User: What is the target, and where does the binder sit on it?

Reply: The target is TusB/DsrH, a sulfur relay protein from Acinetobacter. The binder, a nanobody, sits against a helical stretch and the neighboring loops and strands.

User: Here are the sequences, each numbered sequentially along its chain.

Target: MENQIYLIQSDYLKTQIHLSSLSQIADKTDPIILMGEAALHYNSSSLHIFENVYVLQADKLLVNMEMLPSNLKFIDYQQFAKIILQSKHCIRLN

Starting nanobody: QVQLVESGGGLVQAGGSLRLSCTASGRTSSIYVMAWFRQAPGKERDRVSAIDISDGSTWYHDSVKGRFTISRDNAKNTVYLQMNSLKPEDTAVYYCAALASSSGGLLNAYGYWGQGTQVTVSS

Computed backbone of the complex, before any changes:
Amino acid sequence: MENQIYLIQSDYLKTQIHLSSLSQIADKTDPIILMGEAALHYNSSSLHIFENVYVLQADKLLVNMEMLPSNLKFIDYQQFAKIILQSKHCIRLN
Amino acid sequence: QVQLVESGGGLVQAGGSLRLSCTASGRTSSIYVMAWFRQAPGKERDRVSAIDISDGSTWYHDSVKGRFTISRDNAKNTVYLQMNSLKPEDTAVYYCAALASSSGGLLNAYGYWGQGTQVTVSS
Repeated sequence: MENQIYLIQSDYLKTQIHLSSLSQIADKTDPIILMGEAALHYNSSSLHIFENVYVLQADKLLVNMEMLPSNLKFIDYQQFAKIILQSKHCIRLN
Repeated sequence: QVQLVESGGGLVQAGGSLRLSCTASGRTSSIYVMAWFRQAPGKERDRVSAIDISDGSTWYHDSVKGRFTISRDNAKNTVYLQMNSLKPEDTAVYYCAALASSSGGLLNAYGYWGQGTQVTVSS
């Protein structure tokens, strides 16, 4: 099965809107990657249904480690490249 | 920055073969994935194949599995697409694209693109 990848690169407020839409249209197995300010939503209830939520290692300071959801993982650029390689489509939400 | 130059396109009869090349220059050490996309008239651009530059892992669209092979020569900063058993529906402009880190650490997915090379498969 080939997943779609969702790259969330929006500011804090717009990310809230994107995550609401995403919970309605994305498959629970689709990788969700939160980049930049979007990572501040790491603990959003809209994300709990997804099996694979990623934050880049460069953004880890935006995440409270005491409240880290079990479905969230930190990835470096090499791991990001593997995720992109293995997916049929990559959808960027700005 | 990264520049990509494709070559090897042309006209070929159905059942024939072509080999596309894509040579990268510039900040080539920043490239993680190279990929081939294609776009036929009136259609969306689709990824055909991709390769991880570091370990050689590959990906193929179902429509080309068993017929196309992507490979790399890291010493030459070049990726190849060997296209065998070509069909008229493979007719498209083929684009080389690269996933690379950018200045400031922000990754776009495929942020660098070549100019494209036409592949035409006659019946």

How do they meet?

Reply: The nanobody's CDR1 lies against target Tyr77, Gln78 and Ala81, CDR2 reaches Gln78, Lys82, Leu85, Gln86 and Lys88, and CDR3 covers Tyr77, Phe80, Ala81 and Ile84. Framework Arg47 hydrogen-bonds to the target backbone. All structures and outcomes here come from prediction, with no laboratory measurement behind them. Each variant is compared with the parent sequence, the best design so far.

User: What does D52V/D55E do to the nanobody?

Reply: It is computed to be strongly unfavorable. Both CDR2 aspartates form salt bridges with target Lys82 in the parent. Valine removes one charge and glutamate extends the other, which may disturb that arrangement, but the variant has no reliable pose to inspect.

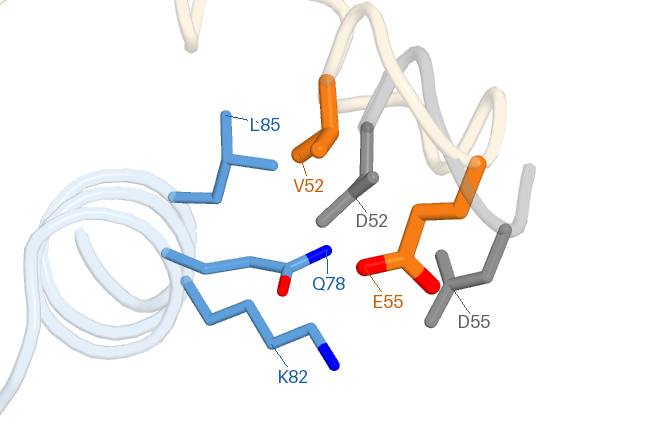
D52V/D55E near target Gln78, Lys82 and Leu85, with old side chains gray, new ones orange and target residues blue. Only one of the repeated predictions is pictured each time, with dashes for its possible hydrogen bonds; some don't hold up in repeat predictions, and the text doesn't count them.

User: And D52R/G105P?

Reply: This pair is also computed to be strongly unfavorable, with no dependable placement. Arginine could repel target Lys82, while proline stiffens CDR3 where the Gly105 backbone hydrogen-bonds to target Tyr77. Either could be responsible.

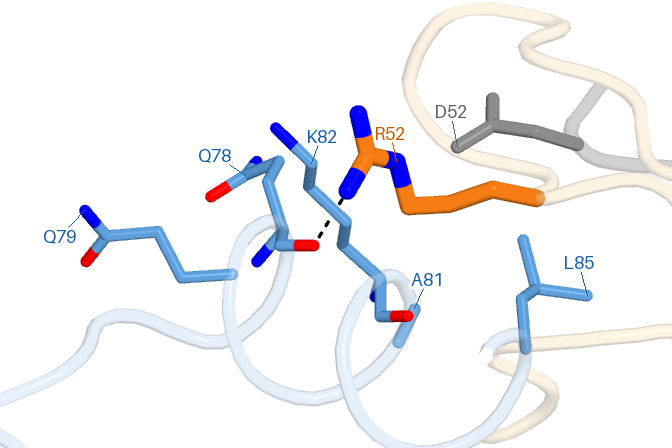
D52R with target Gln78, Ala81, Lys82 and Leu85.

User: What about D52E/A109G?

Reply: The result is computed to be very unfavorable, and the pose is again uncertain. Glutamate keeps the charge that pairs with target Lys82, but is longer. Glycine may loosen CDR3 where Ala109 grazes target Leu7 and Cys90. Preserving the charge does not protect this combination.

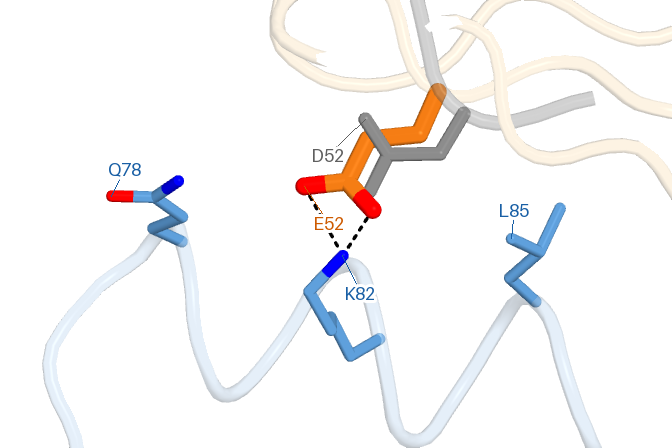
D52E beside target Gln78, Lys82 and Leu85.

User: How does W59Y fare?

Reply: It is computed to be neutral. In CDR2, Trp59 rests on target Leu85, Gln86 and Lys88. Tyrosine retains Leu85 and hydrogen-bonds to Lys82 instead, so a smaller aromatic ring seems adequate.

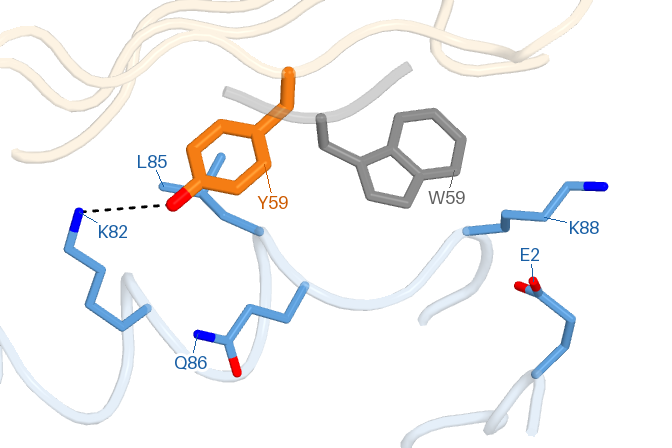
W59Y among target Lys82, Leu85, Gln86 and Lys88.

User: What happens with S57K/L106I?

Reply: The computed effect is negligible. CDR2 position 57 trades a hydrogen bond to target Lys82 for packing on Leu85. In CDR3, Leu106 brushes target Gln9 and Tyr77, and isoleucine brushes only Tyr77. The serine's hydrogen bond appears replaceable.

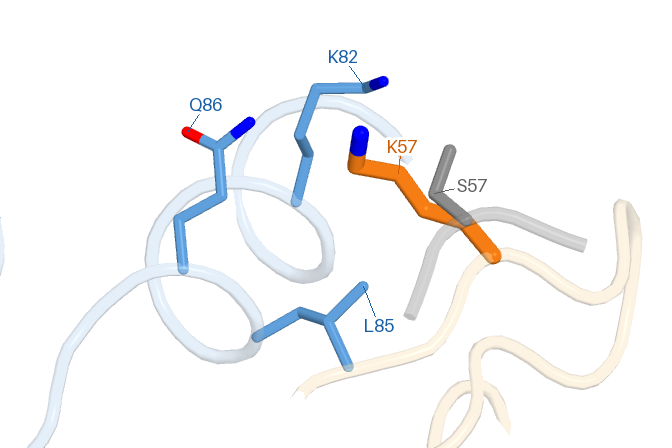
S57K near target Lys82, Leu85 and Gln86.

User: And Y32M/L107M?

Reply: Together they are computed to be neutral. In CDR1, Met32 keeps the tyrosine's contacts with target Tyr77 and Ala81 but loses Gln78. In CDR3, Met107 preserves packing on target Tyr77 and Phe80 and adds a backbone hydrogen bond to Gln9. Nanobody His61 also reaches target Lys88, with no net benefit.

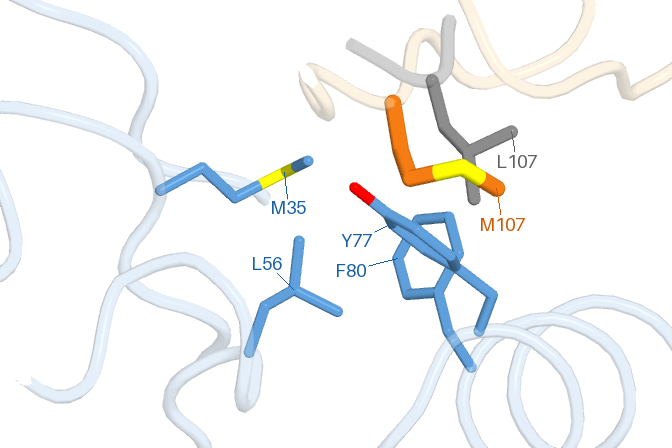
L107M with target Met35, Tyr77 and Phe80.

User: What comes of D52W/Y110L?

Reply: It is computed to be highly unfavorable and yields no trustworthy pose. Tryptophan puts a bulky ring in place of the salt bridge to target Lys82, and leucine removes the CDR3 ring lying on target Ile84. Crowding or lost packing could each contribute.

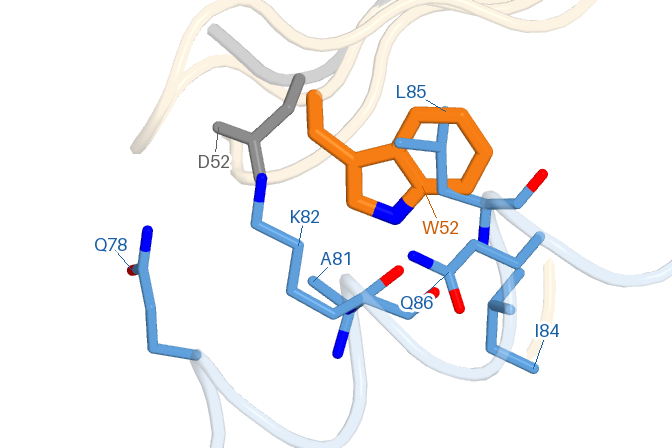
D52W, laid onto the earlier design's pose, near target Ala81, Lys82 and Leu85.

User: How about D52K/W59T?

Reply: That variant is computed to be strongly unfavorable, and it cannot be placed confidently. Lysine may repel the aspartate's partner, target Lys82, while threonine is probably too small to cover target Leu85, Gln86 and Lys88 as tryptophan does. The starting sequence remains the parent.

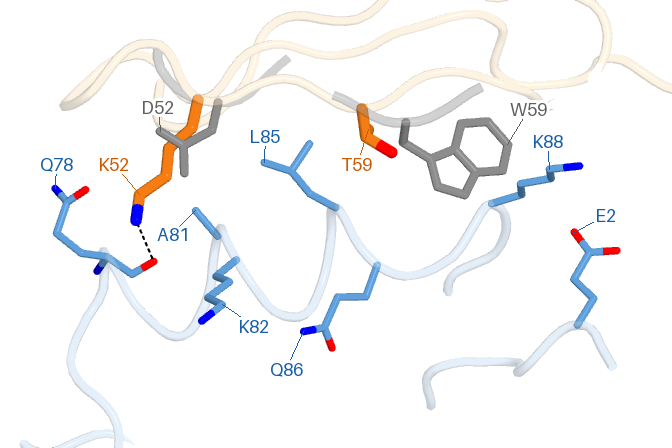
D52K/W59T with target Lys82, Leu85, Gln86 and Lys88.

User: What does Y32L/A109P do?

Reply: It is computed to be favorable and becomes the parent sequence. Leu32 holds target Tyr77 and Ala81 while giving up Gln78. Where Ala109 only grazes target Leu7 and Cys90, proline packs against both, and against Ile84. Nanobody Arg47 gains packing on target Leu85, and nanobody Leu106 gains packing on target Met35 and a backbone hydrogen bond to Gln9. Proline may fill a nonpolar gap and steady CDR3, although neither substitution is tested alone.

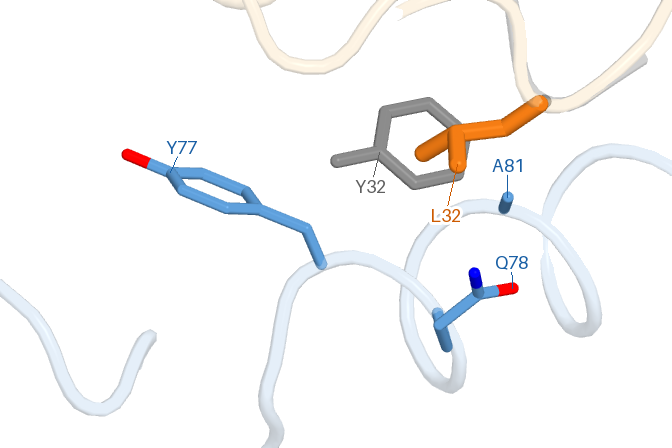
Y32L against target Tyr77, Gln78 and Ala81.

User: And S57W/S101Y?

Reply: The pair is computed to be unfavorable. Trp57 replaces the hydrogen bond to target Lys82 with packing on Lys82, Leu85 and Gln86, while CDR3 Tyr101 touches target Tyr77 as serine does. Nanobody Val33 and Asp52 gain target Leu85, and Leu99 gains Phe80, but nanobody Trp59 loses target Gln86 and Pro109 loses Cys90. The added bulk may displace useful contacts.

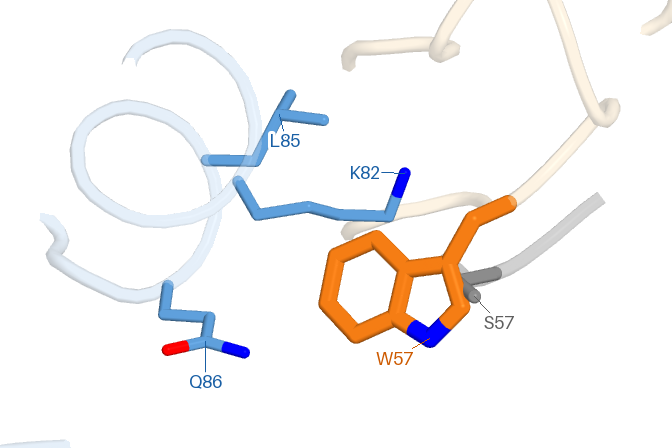
S57W beside target Lys82, Leu85 and Gln86.

User: What about V33I/D52L?

Reply: This combination is computed to be favorable, and both substitutions carry forward. In CDR1, Val33 touches only target Ala81, whereas isoleucine also reaches Ile84 and Leu85. Leu52 exchanges the salt bridge for packing on target Ala81 and Lys82. Nanobody Ser57, Leu99 and Leu106 lose contacts with target Lys82, Ala81 and Met35, respectively.

The salt bridge at position 52 is therefore dispensable in this setting. Nonpolar cover for the helix plausibly compensates, and the earlier losses may reflect side-chain shape, charge or the accompanying substitutions.

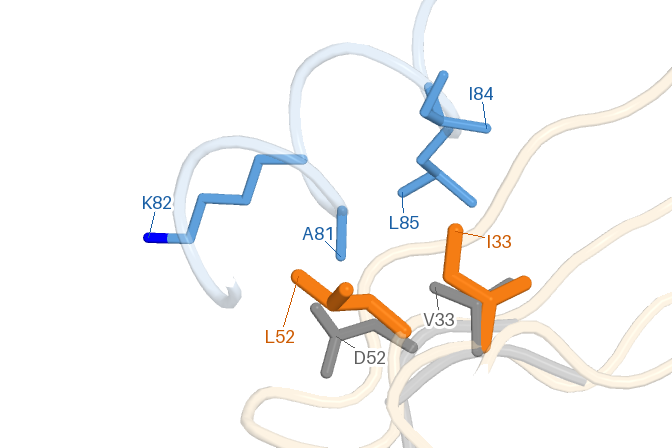
V33I/D52L with target Ala81, Lys82, Ile84 and Leu85.

User: How does L32A/S101N compare?

Reply: It is computed to be neutral. Ala32 keeps target Tyr77 but loses Ala81, while Asn101 keeps its packing on Tyr77 and adds a backbone hydrogen bond to it. Either these changes offset each other or position 32 needs little bulk.

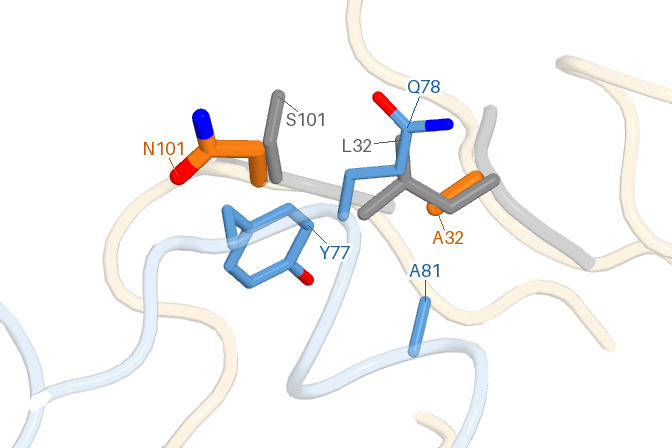
L32A/S101N near target Tyr77, Gln78 and Ala81.

User: What is the effect of W59L?

Reply: On its own it is computed to be strongly unfavorable. In the current parent, Trp59 packs on target Glu2, Leu85, Gln86 and Lys88 and hydrogen-bonds to Glu2. Leucine retains only Leu85. This surface seems to need a broad, flat side chain, beyond simple hydrophobicity.

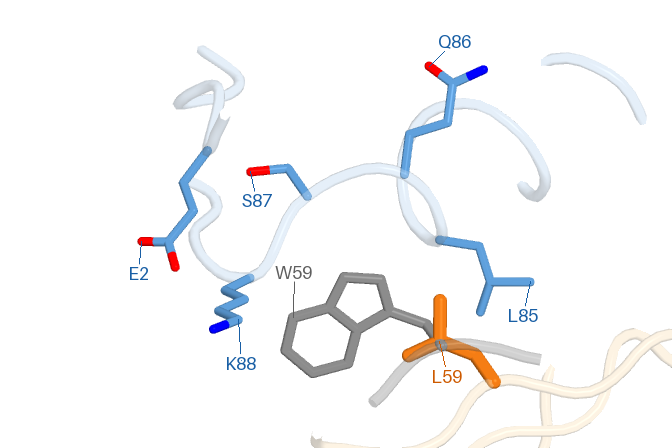
W59L among target Glu2, Leu85, Gln86 and Lys88.

User: And I33V/L52M?

Reply: The computed outcome is essentially unchanged. Val33 keeps target Ala81 but withdraws from Ile84 and Leu85. Met52 keeps the leucine's contacts with target Ala81 and Lys82 and adds Gln78, while nanobody Leu99 regains Ala81. These positions may share the job of covering the helix.

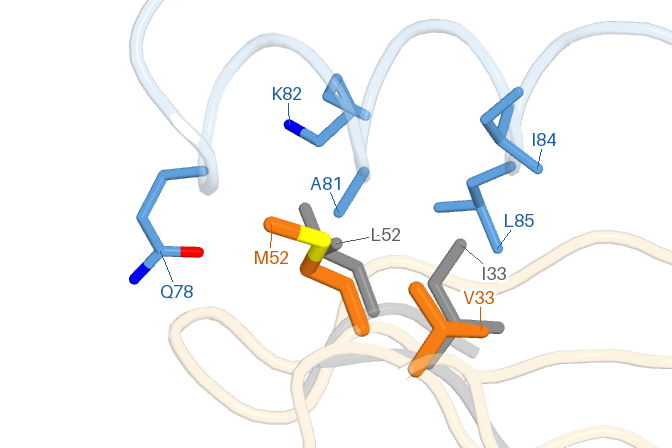
I33V/L52M with target Gln78, Ala81, Lys82, Ile84 and Leu85.

User: What does W59H give?

Reply: It is computed to be neutral. Histidine loses target Lys88 but keeps the hydrogen bond to Glu2 and the packing on Glu2, Leu85 and Gln86. Taken with tyrosine and leucine, this suggests that an aromatic ring is what matters here.

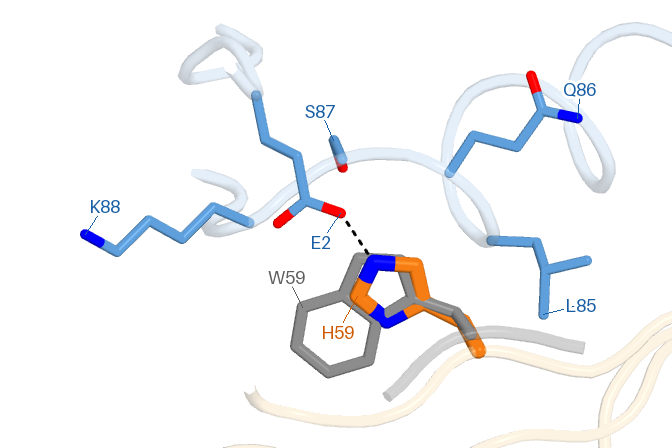
W59H near target Glu2, Leu85, Gln86 and Lys88.

User: How about L107T?

Reply: Its computed effect is negligible. In this parent, Leu107 only skims target Gln9 and Arg92. Threonine makes a backbone hydrogen bond to Arg92, and nanobody Leu106 settles against target Met35 and Phe80. The new contacts bring no clear gain, so Leu107 stays.

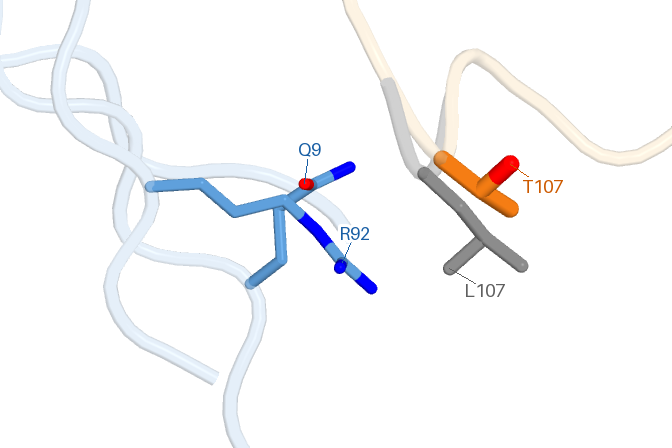
L107T beside target Gln9 and Arg92.

User: And S54H?

Reply: This substitution is computed to be neutral. CDR2 position 54 swaps a hydrogen bond to target Gln78 for packing on the same residue, and nanobody Trp59 loses its contacts with target Glu2. Neither hydrogen bond appears essential.

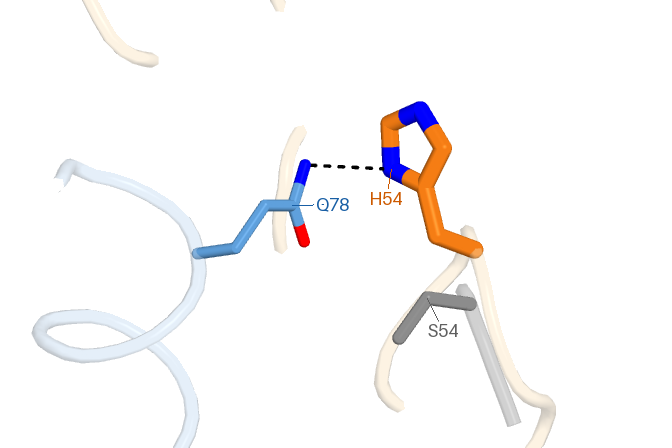
S54H next to target Gln78.

User: What happens with N108P?

Reply: It is computed to be favorable and joins the parent sequence. In CDR3, Asn108 just reaches target Arg92, and proline lightly touches Leu7, Gln9 and Arg92. Nanobody Leu99 regains target Ala81, while Trp59 loses Glu2. These small shifts do not clearly explain the gain. A proline beside Pro109 may hold the loop in a suitable shape.

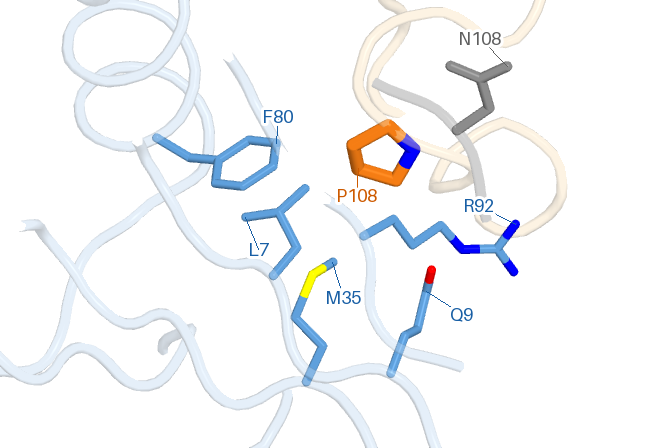
N108P with target Leu7, Gln9 and Arg92.

User: What about I33R/S101I?

Reply: The pair is computed to be strongly unfavorable, with no credible pose. Arginine puts a long, charged side chain where Ile33 meets nonpolar target Ala81, Ile84 and Leu85. That is a likely mismatch, although replacing Ser101 with branched isoleucine beside target Tyr77 could also contribute.

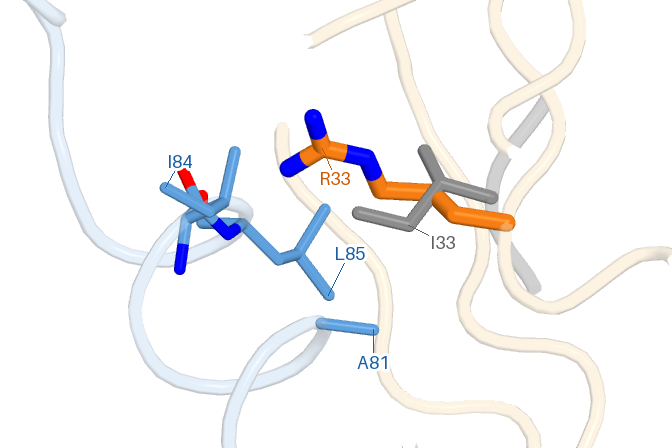
I33R near target Ala81, Ile84 and Leu85.

User: Which design is best overall?

Reply: The nanobody carrying Y32L/V33I/D52L/N108P/A109P is computed to be far more favorable than the start, though its predicted interface is only moderately confident.

Final sequence: QVQLVESGGGLVQAGGSLRLSCTASGRTSSILIMAWFRQAPGKERDRVSAILISDGSTWYHDSVKGRFTISRDNAKNTVYLQMNSLKPEDTAVYYCAALASSSGGLLPPYGYWGQGTQVTVSS

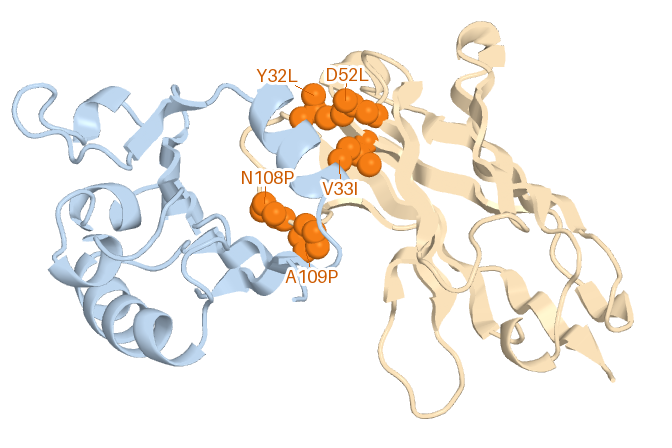
The final complex, with the target pale blue, the nanobody pale orange and side chains that differ from the start as orange spheres.

User: What does this target want from a binder?

Reply: The predictions favor nonpolar cover for the helix face formed by target Tyr77, Phe80, Ala81, Ile84 and Leu85. Nanobody Leu32, Ile33, Leu52 and Leu99 supply much of it. Position 32 tolerates several sizes, while positions 33 and 52 do well as isoleucine with leucine or valine with methionine.

They also favor an aromatic ring at nanobody position 59, over target Leu85 and its neighbors, and prolines at 108 and 109 near the target's strands. Only the proline at 108 shows its benefit in isolation. Nanobody Arg47 hydrogen-bonds to the backbone of target Ile84, Leu85 and Ser87 in both the starting and final designs, but is never varied. Positions 54 and 107 accept the alternatives tried without gain.

The clearest thing to avoid is losing the ring at position 59. With less certainty, because they come in pairs, the predictions also argue against arginine at 33, large aromatics at 57 and 101 together, and valine, tryptophan, glutamate or a positive charge at 52.